The target was an ABM domain-containing protein from Micromonosporaceae.

Target sequence: MLTLINEFTVTGDVDEFLAVLEDFNKYMSTQPGSGGYRLLRSTRRPGVFVELADWESAEAHQAAVRSEGFLPLVARLRPLVEKSVPDLYETLRVEETVAG

Starting antibody Fv, numbered sequentially along each chain: VH: QVQLQESGPGLVKPSETLSLTCTVSGGSISDGNSYWGWIRQPPGKGLEWIGSIYYSGRANYNPSLKSRVTISVDTSKNQFSLKMNSMTAADTAVYYCARLLLYPIDLNRLLFTNAFDYWGQGTLVTVSS VL: QSALTQPPSVSGAPGQRVAISCTGSSANIGSDEGVHWYQQLPRTAPKLLIYGNSNRPSGVPDRFSGSQSGTSASLVITGLQPEDEADYFCQSKDKKLNAEVFGTGTKVTVL

In silico complex, binder last:
């Protein structure tokens, strides 16, 4: 299981960004090898969000970004954000806390 | 394949509103990979982006013109339009419509760009009394 | 808001190499939005020549090439032909203005 990490700095309307990103995540969740996602908002930097999305493999993620529905979602999202270059990460360590 | 054609008046009086329409043929304006833009060029001068619109109706505008520009889309007619208020002699230019297409540059790095791949022939708009 | 800066003109003899610079800022050329180039023949609409710094659309000869480094970009024409005599404009999105920004334009003269 790999994690895609993507940071967004919203330059457009935040509510519109969240709505478009929801459509984006719903689509990506239907793709083979998708493992779900978490969307985080910065507590200190207004308009900054981080998405963590799980993928079974790099190949599964690559197939999803080449799928027919991907580019129109990119087209809707790009005017609303400054993007960073996202990357895929391996999980090296997970530590769970006791019943919290 | 995709062709764009500007239409509208060639002469506008000072303080009046310019109204132009771009008709898209050989393809659909409801293309999810495209924005539709207006660009102008004063005679003998450079190009200035006015604004662009997605077929859903979401528009982006040049901040210097935003207060007097409206771009709209009519998907049933395969057209998009420009309205520019309070015209002055400084607005005399050739007005182009163009398709702003999304291109993947590097899918491994999720890098994308937009560029104007198809342009109309342009229509001269003169602001004169 | 600000135009990208290009030299007003460059010239070369047939068969020679010419280069056109395009200078901007970290908000436009220096971002990862990519730089595009357009050729405008006399009394015609612009035509997309290069997109995303260095990519040629179908039908554009390989004697046209583009590059980007820092806050600058360059269009190179090798094997200069008489039909290359035109105006050339660079273009990039400015992330700060959320706007498409064109260069000031360069006239290429074939001697």
């Amino acid at each position: 299981m790999l994690t895609l990490i993507n940071e967004f700095t919203v330059t457009g309307d935040v509510d519109e960004f969240l709505a478009v990103l929801e459509d984006f995540n719903k689509y990506m969740s239907t793709q083979p090898g998708s493992g779900g996602y978490r969307l985080l908002r910065s507590t200190r930097r207004p308009g900054v969000f981080v998405e963590l999305a799980d993928w079974e493999s790099a190949e599964a993620h690559q197939a999803a970004v080449r799928s027919e529905g991907f580019l129109p979602l990119v087209a809707r999202l790009r005017p609303l954000v400054e993007k960073s270059v996202p990357d895929l990460y391996e999980t090296l360590r997970v530590e769970e806390t006791v019943a919290g | 394949q995709v062709q764009l054609q500007e239409s509208g008046p060639g002469l506008v009086k000072p303080s009046e509103t310019l109204s132009l329409t771009c008709t898209v043929s050989g393809g659909s304006i409801s293309d999810g990979n495209s924005y539709w833009g207006w660009i102008r060029q004063p005679p003998g001068k450079g190009l200035e982006w006015i604004g662009s619109i997605y077929y859903s109706g979401r528009a982006n505008y040049n901040p210097s013109l935003k207060s007097r520009v409206t771009i709209s889309v009519d998907t049933s007619k395969n057209q998009f339009s420009l309205k520019m208020n309070s015209m002055t002699a400084a607005d005399t230019a050739v007005y182009y419509c163009a398709r702003l297409l999304l291109y993947p540059i590097d899918l491994n790095r999720l890098l994308f760009t937009n560029a104007f791949d198809y342009w109309g022939q342009g229509t001269l708009v003169t602001v004169s009394s | 808001q600000s135009a990208l800066t290009q030299p007003p003109s460059v010239s070369g003899a047939p068969g020679q190499r010419v280069a056109i610079s395009c200078t901007g800022s970290s908000a436009n050329i220096g971002s990862d939005e990519g730089v595009h180039w357009y050729q405008q023949l006399p009394r015609t609409a612009p035509k997309l020549l290069i997109y995303g710094n260095s990519n040629r659309p179908s039908g554009v000869p390989d004697r046209f090439s583009g590059s980007q480094s820092g806050t600058s970009a360059s269009l190179v024409i090798t094997g200069l032909q008489p039909e290359d005599e035109a105006d050339y404009f660079c273009q990039s999105k400015d992330k700060k203005l959320n706007a498409e920004v064109f260069g000031t334009g360069t006239k290429v003269t074939v001697l």

All structures and binding outcomes described here were predicted from modeled complexes, and none was measured.

## Variant 1: heavy-chain N114D + light-chain K95I

Heavy-chain Asn114, in CDR-H3, hydrogen-bonded to target Arg78, while light-chain Lys95, in CDR-L3, rested against target Glu82. The N114D + K95I substitutions were predicted to be neutral with respect to affinity, so the starting antibody remained the working design. Asp114 formed a salt bridge with Arg78, but Ile95 found no stable partner. A gain at one site may have offset a loss at the other.

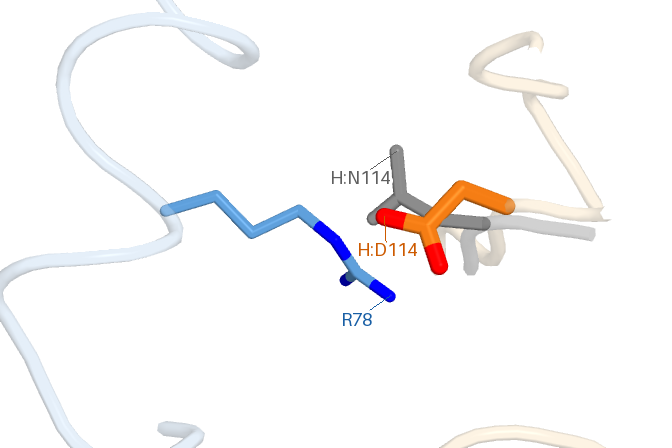
Heavy-chain N114D beside target Arg78, with the old side chain in gray, the new one in orange and the target in blue. Dashes in these pictures mark polar contacts in a single prediction; the text counts only contacts that most of the models share.

## Variant 2: light-chain N98D

Light-chain Asn98, in CDR-L3, only grazed target Pro79. According to the structural model, N98D left binding unaffected, and it was not kept. Asp98 made no lasting contact, and a neighboring proline offered its charge nothing to pair with.

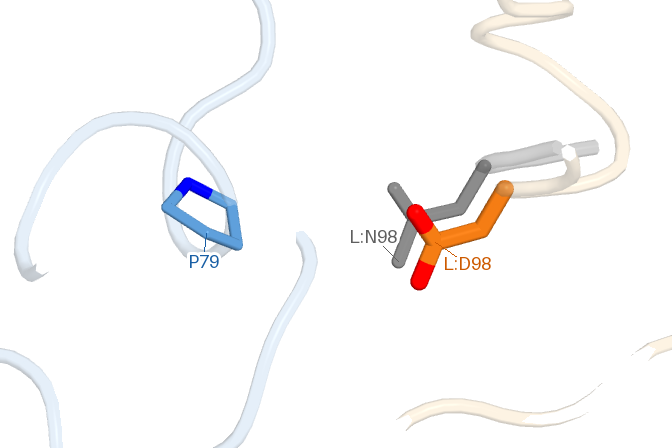
Light-chain N98D near target Pro79.

## Variant 3: heavy-chain R58M

Heavy-chain Arg58, in CDR-H2, lay against target Glu16 and formed a salt bridge with it. Carrying R58M, the modeled complex appeared about as stable as that of the working design, which was retained. Met58 contacted target Glu16, Arg76, Pro79 and Leu80, suggesting that broader packing by a flexible nonpolar chain compensated for the lost charge pair.

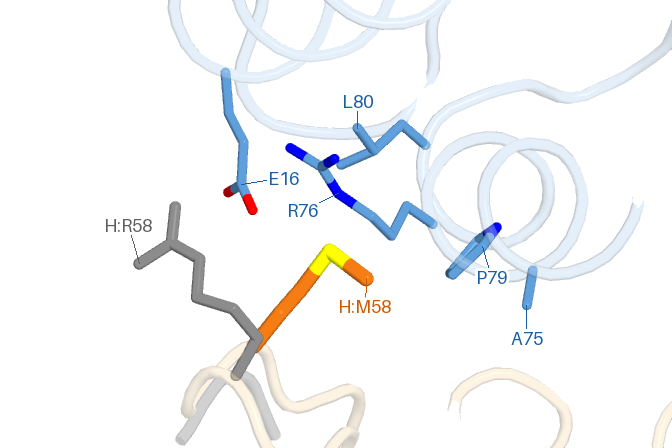
Heavy-chain R58M among target Glu16, Ala75, Arg76, Pro79 and Leu80.

## Variant 4: heavy-chain Y35R + light-chain K95H

Heavy-chain Tyr35, in CDR-H1, covered target Ala75 and Pro79 and hydrogen-bonded to the Ala75 backbone. Light-chain Lys95 adjoined target Glu82. With Y35R + K95H engineered into the antibody, the target was predicted to find it a far looser partner, and the pair was discarded. Arg35 merely brushed Pro79, and His95 did the same at target Lys83. Replacing a well-seated ring with a positive charge on an arginine-bearing target helix was the likelier cause, although the mutations were not separated.

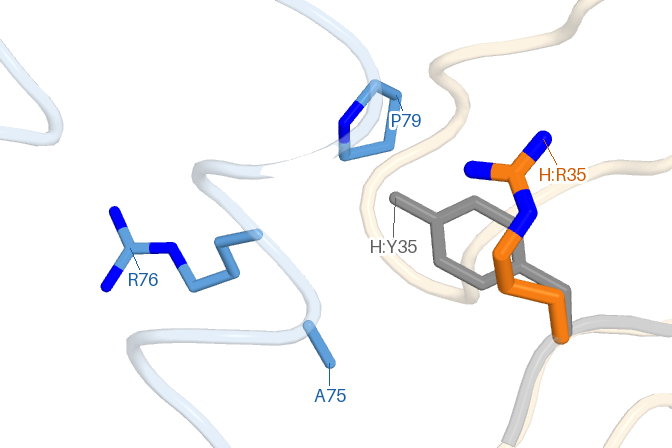
Heavy-chain Y35R facing target Ala75, Arg76 and Pro79.

## Variant 5: heavy-chain Y35H + L110Y

This variant altered heavy-chain Tyr35, with its hold on target Ala75 and Pro79, and heavy-chain Leu110, a CDR-H3 residue set against target His61, Val65 and Pro86. Under Y35H + L110Y, the predicted interaction was undisturbed, and neither mutation was adopted. His35 retained only the packing against Ala75. Tyr110 kept the leucine's partners, reached target Phe70 and hydrogen-bonded to His61, which may have made up the difference.

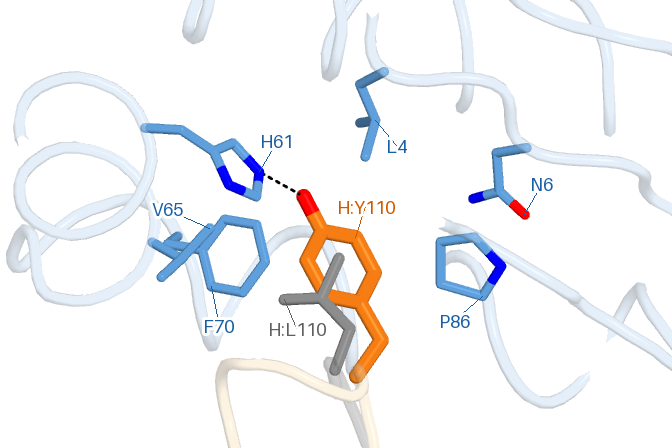
Heavy-chain L110Y with target His61, Val65, Phe70 and Pro86.

## Variant 6: heavy-chain N33I + N108T

Heavy-chain Asn33, in CDR-H1, made marginal contact with target Leu71 and Pro72, and heavy-chain Asn108, in CDR-H3, hydrogen-bonded to target Gln62. The N33I + N108T substitutions enhanced predicted affinity, and both entered the working design. Ile33 settled against Leu71 and Pro72, a nonpolar helical patch that plausibly suited it better than an amide. Thr108 only skimmed target Gln62 and Arg66, but the backbone of heavy-chain Leu107 now hydrogen-bonded to Gln62. Either mutation, or both, could have supplied the gain.

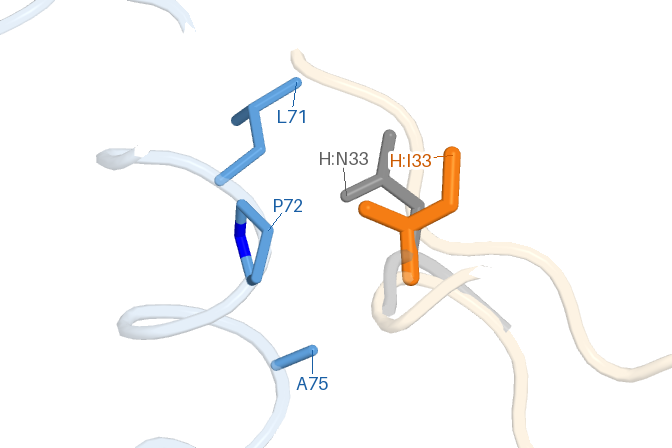
Heavy-chain N33I beside target Leu71, Pro72 and Ala75.

## Variant 7: light-chain N98Q

Light-chain Asn98 still sat at the fringe of target Pro79. According to the structural model, N98Q left binding essentially unchanged, and asparagine was retained. The longer amide came near target Thr11 as well as Pro79, apparently too loosely to matter.

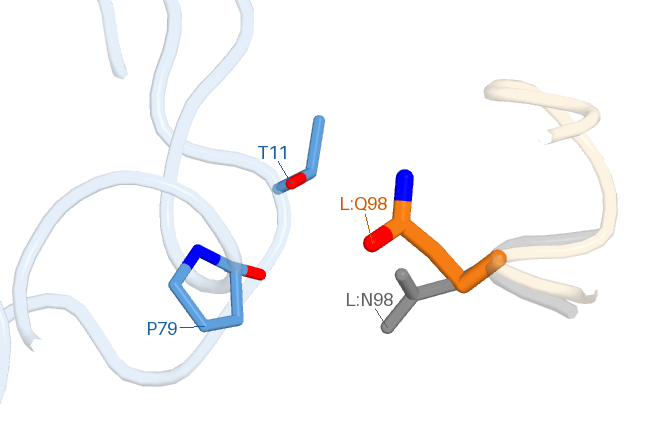
Light-chain N98Q near target Thr11 and Pro79.

## Variant 8: heavy-chain L107N + light-chain K95Y

Besides its backbone bond to target Gln62, heavy-chain Leu107 leaned on target Val65 and Arg66, while light-chain Lys95 met target Glu82. Carrying L107N + K95Y, the modeled complex appeared as stable as that of the working design, and the pair was set aside. Asn107 exchanged the leucine's contacts for a backbone hydrogen bond to Arg66, and Tyr95 stayed against Glu82. Both positions seemed tolerant, unless opposing effects had canceled.

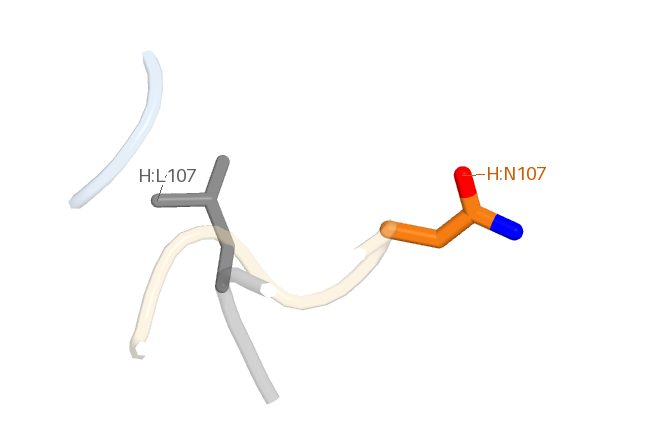
Heavy-chain L107N, with the old binder superimposed on the new pose and no target residue close enough to draw.

## Variant 9: heavy-chain L110F

In the working design, heavy-chain Leu110 nestled among target Val65, Phe70 and Pro86. With L110F introduced, the target was predicted to find the antibody an unchanged partner, so leucine stayed. Phe110 added contact with target His61, but heavy-chain Leu107 lost its hold on target Gln62 and Val65. The larger ring seemed to fit at its neighbor's expense.

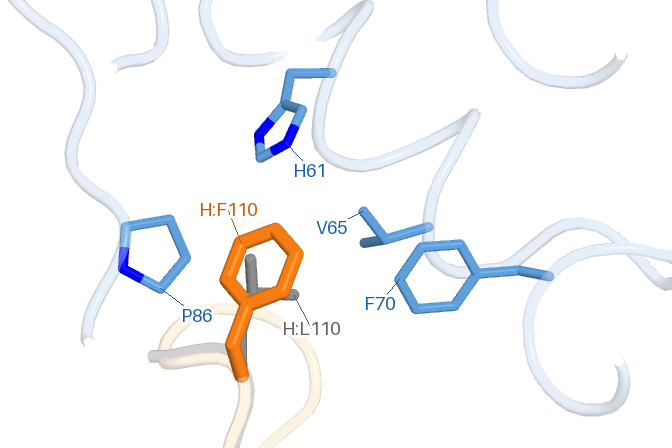
Heavy-chain L110F among target His61, Val65, Phe70 and Pro86.

## Variant 10: heavy-chain T113F

Heavy-chain Thr113, in CDR-H3, had only slight contact with target Arg78. Due to T113F, the predicted interaction was undermined, and the mutation was rejected. Phe113 did little more than graze target Arg78 and Lys83, while light-chain Asp32 gained packing and a backbone hydrogen bond with Lys83. These contacts did not explain the decline, although a bulky ring may have been awkward to accommodate in the loop.

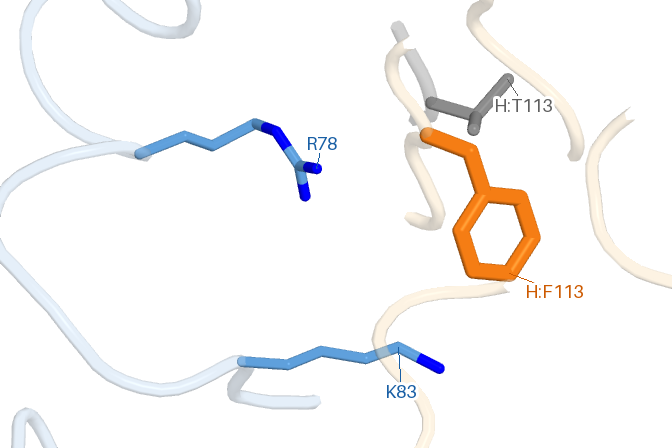
Heavy-chain T113F near target Arg78 and Lys83.

## Variant 11: heavy-chain I33P

Heavy-chain Ile33 lay across target Leu71 and Pro72. The I33P substitution reduced predicted affinity and was not carried forward. Pro33 touched the same residues, so the identity of its partners could not account for the loss. Proline may have covered the patch less fully or constrained the CDR-H1 backbone unfavorably.

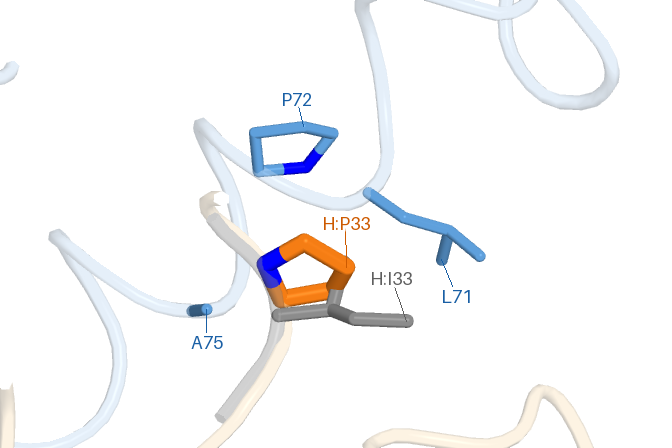
Heavy-chain I33P facing target Leu71, Pro72 and Ala75.

## Variant 12: heavy-chain R109L

Heavy-chain Arg109, in CDR-H3, lightly touched target Val85 and Pro86. According to the structural model, R109L increased binding, and it joined the working design. Leu109 itself only brushed Pro86, so direct contacts offered no explanation. Removing an unpaired positive charge near a nonpolar stretch of the target was one possible benefit.

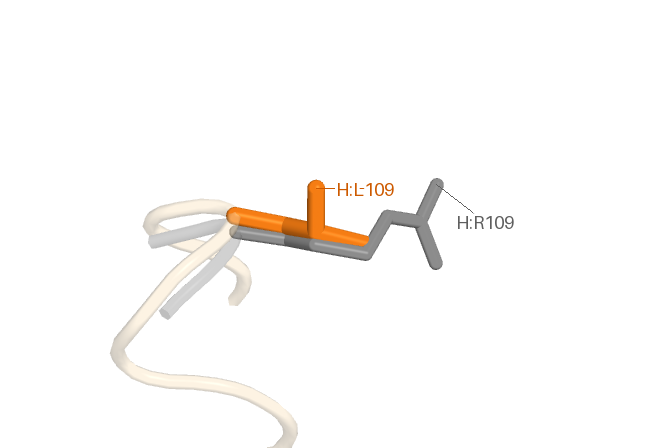
Heavy-chain R109L, with no target residue near enough to be shown.

## Variant 13: heavy-chain I33S + T108N

Heavy-chain Ile33 covered target Leu71 and Pro72, whereas heavy-chain Thr108 scarcely reached target Gln62. Carrying I33S + T108N, the modeled complex appeared far less stable than that of the working design, and both mutations were dropped. Ser33 made only faint contact with the patch, Asn108 did not recover its original hydrogen bond, and heavy-chain Leu107 lost its backbone bond to Gln62. The result was consistent with a preference for nonpolar bulk at position 33, though position 108 may also have contributed.

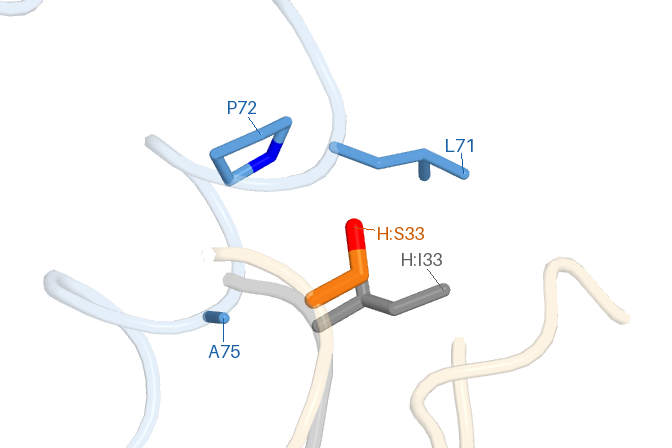
Heavy-chain I33S beside target Leu71, Pro72 and Ala75.

## Variant 14: heavy-chain N60Y

Heavy-chain Asn60, in CDR-H2, lay just within reach of target Pro79. With N60Y engineered in, the target was predicted to find the antibody a tighter partner, and the mutation was added to the working design. Tyr60 packed against Pro79, and light-chain Lys95 gained a hydrogen bond to the backbone of target Val81. Aromatic rings pair well with proline, and the tyrosine probably covered surface that asparagine had left open.

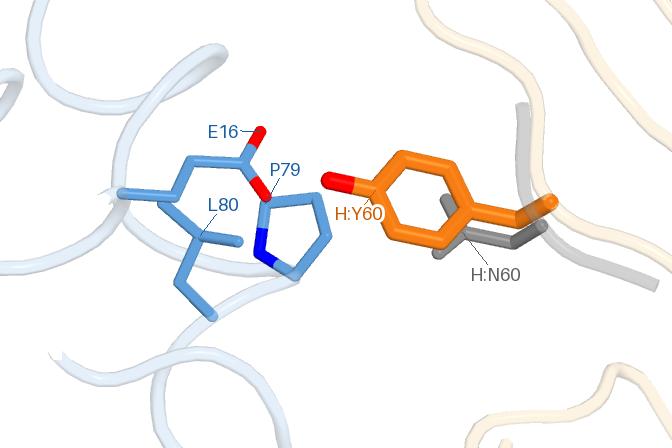
Heavy-chain N60Y with target Glu16, Pro79 and Leu80.

## Variant 15: heavy-chain Y60G + L109R

Heavy-chain Tyr60 rested on target Pro79, and heavy-chain Leu109 skirted target Pro86. Due to Y60G + L109R, the predicted interaction was weakened, so the working design stood. Gly60 had no stable contact, Arg109 again hovered by target Val85 and Pro86, and light-chain Lys96 lost a salt bridge to target Glu82. Since each mutation removed a side chain that had helped on its own, both probably contributed.

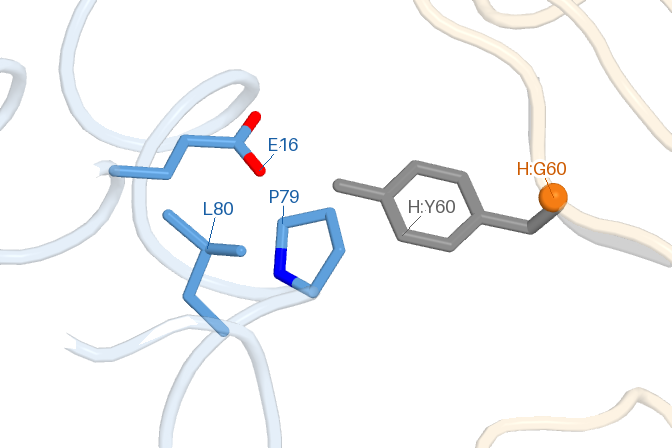
Heavy-chain Y60G near target Glu16, Pro79 and Leu80.

## Variant 16: heavy-chain Y60H + F112D

This variant replaced heavy-chain Tyr60, over target Pro79, and heavy-chain Phe112, a CDR-H3 residue that sat among target Phe70, Leu71, Val74 and Arg78 and bonded to Arg78 through its backbone. The Y60H + F112D substitutions greatly reduced predicted affinity and were rejected. His60 hardly reached Pro79. Asp112 formed a salt bridge with Arg78 and a backbone hydrogen bond to target Lys83, but abandoned the hydrophobic cluster. The antibody shifted on the target, and heavy-chain Leu107, Leu110 and Asn114 all lost contacts. Phe112 had probably anchored the loop, although the change at position 60 could have shared the cost.

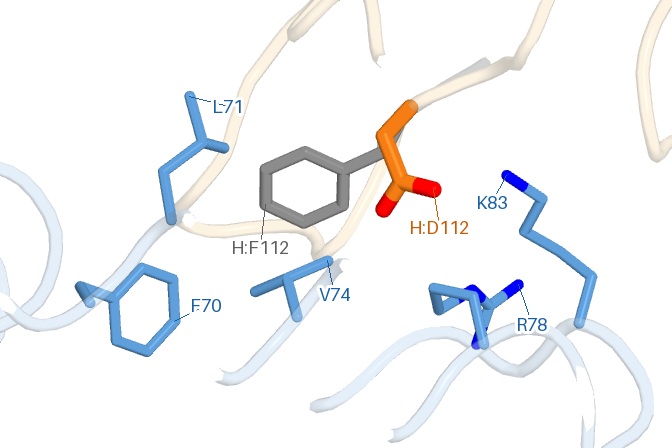
Heavy-chain F112D with target Phe70, Leu71, Val74, Arg78 and Lys83.

## Variant 17: heavy-chain L110E + light-chain E33K

Heavy-chain Leu110 contacted target Val65 and Pro86, and light-chain Glu33, in CDR-L1, formed a salt bridge with target Arg78. According to the structural model, L110E + E33K sharply decreased binding, and neither was kept. Glu110 hydrogen-bonded to target His61 but placed a charge among Val65, Phe70 and Pro86. Lys33 lost the salt bridge and only grazed target Val81, while light-chain Lys95 replaced Lys96 as the salt-bridge partner of target Glu82. Both a partly buried carboxylate and a charge reversal near Arg78 were plausible penalties.

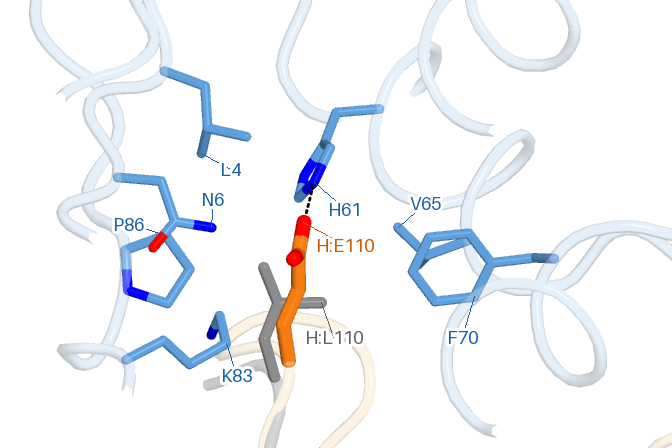
Heavy-chain L110E among target His61, Val65, Phe70 and Pro86.

## The final design and the target's preferences

The best design was variant 14, which carried heavy-chain N33I + N60Y + N108T + R109L and the original light chain. It was predicted to bind far better than the starting antibody, and its interface was modeled with confidence.

Final sequence: VH: QVQLQESGPGLVKPSETLSLTCTVSGGSISDGISYWGWIRQPPGKGLEWIGSIYYSGRAYYNPSLKSRVTISVDTSKNQFSLKMNSMTAADTAVYYCARLLLYPIDLTLLLFTNAFDYWGQGTLVTVSS VL: QSALTQPPSVSGAPGQRVAISCTGSSANIGSDEGVHWYQQLPRTAPKLLIYGNSNRPSGVPDRFSGSQSGTSASLVITGLQPEDEADYFCQSKDKKLNAEVFGTGTKVTVL

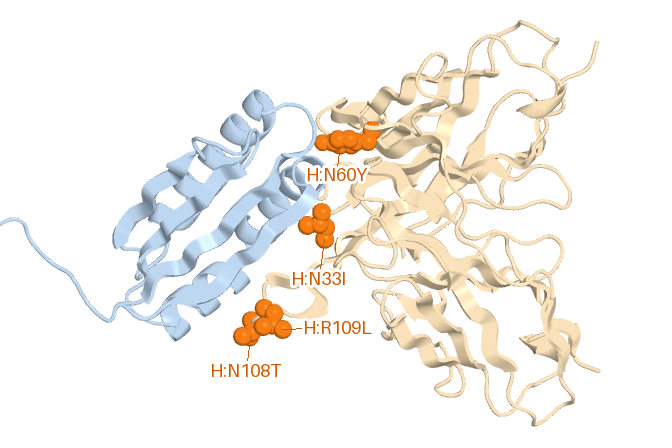
The complete final complex, with the target in pale blue, the antibody in pale orange and side chains that differ from the start as orange spheres.

The predictions favored nonpolar and aromatic coverage of the target's helical surface from Phe70 to Pro79. In the heavy chain, this meant isoleucine at position 33 over target Leu71 and Pro72, tyrosines at 35 and 60 around Ala75 and Pro79, and phenylalanine at 112 against Phe70, Leu71 and Val74. Heavy-chain Tyr54 and Leu102 also lined this surface but were never varied. Heavy-chain position 110, facing target Val65 and Pro86, accepted leucine or an aromatic ring, and leucine was preferred to arginine at 109.

Polar contacts surrounded this core. Light-chain Glu33 and heavy-chain Asn114 engaged target Arg78, light-chain Lys95 and Lys96 met target Val81 and Glu82, and the heavy-chain Leu107 backbone bonded to target Gln62 alongside Thr108. Heavy-chain position 58 and light-chain position 98 tolerated the replacements tried without predicted gain.

The predictions argued against proline at heavy-chain position 33 and phenylalanine at 113. With less certainty, because these changes came in pairs, they also disfavored small residues at heavy-chain 33 and 60, charges at heavy-chain 35, 110 and 112, and a positive residue at light-chain 33, next to target Arg78.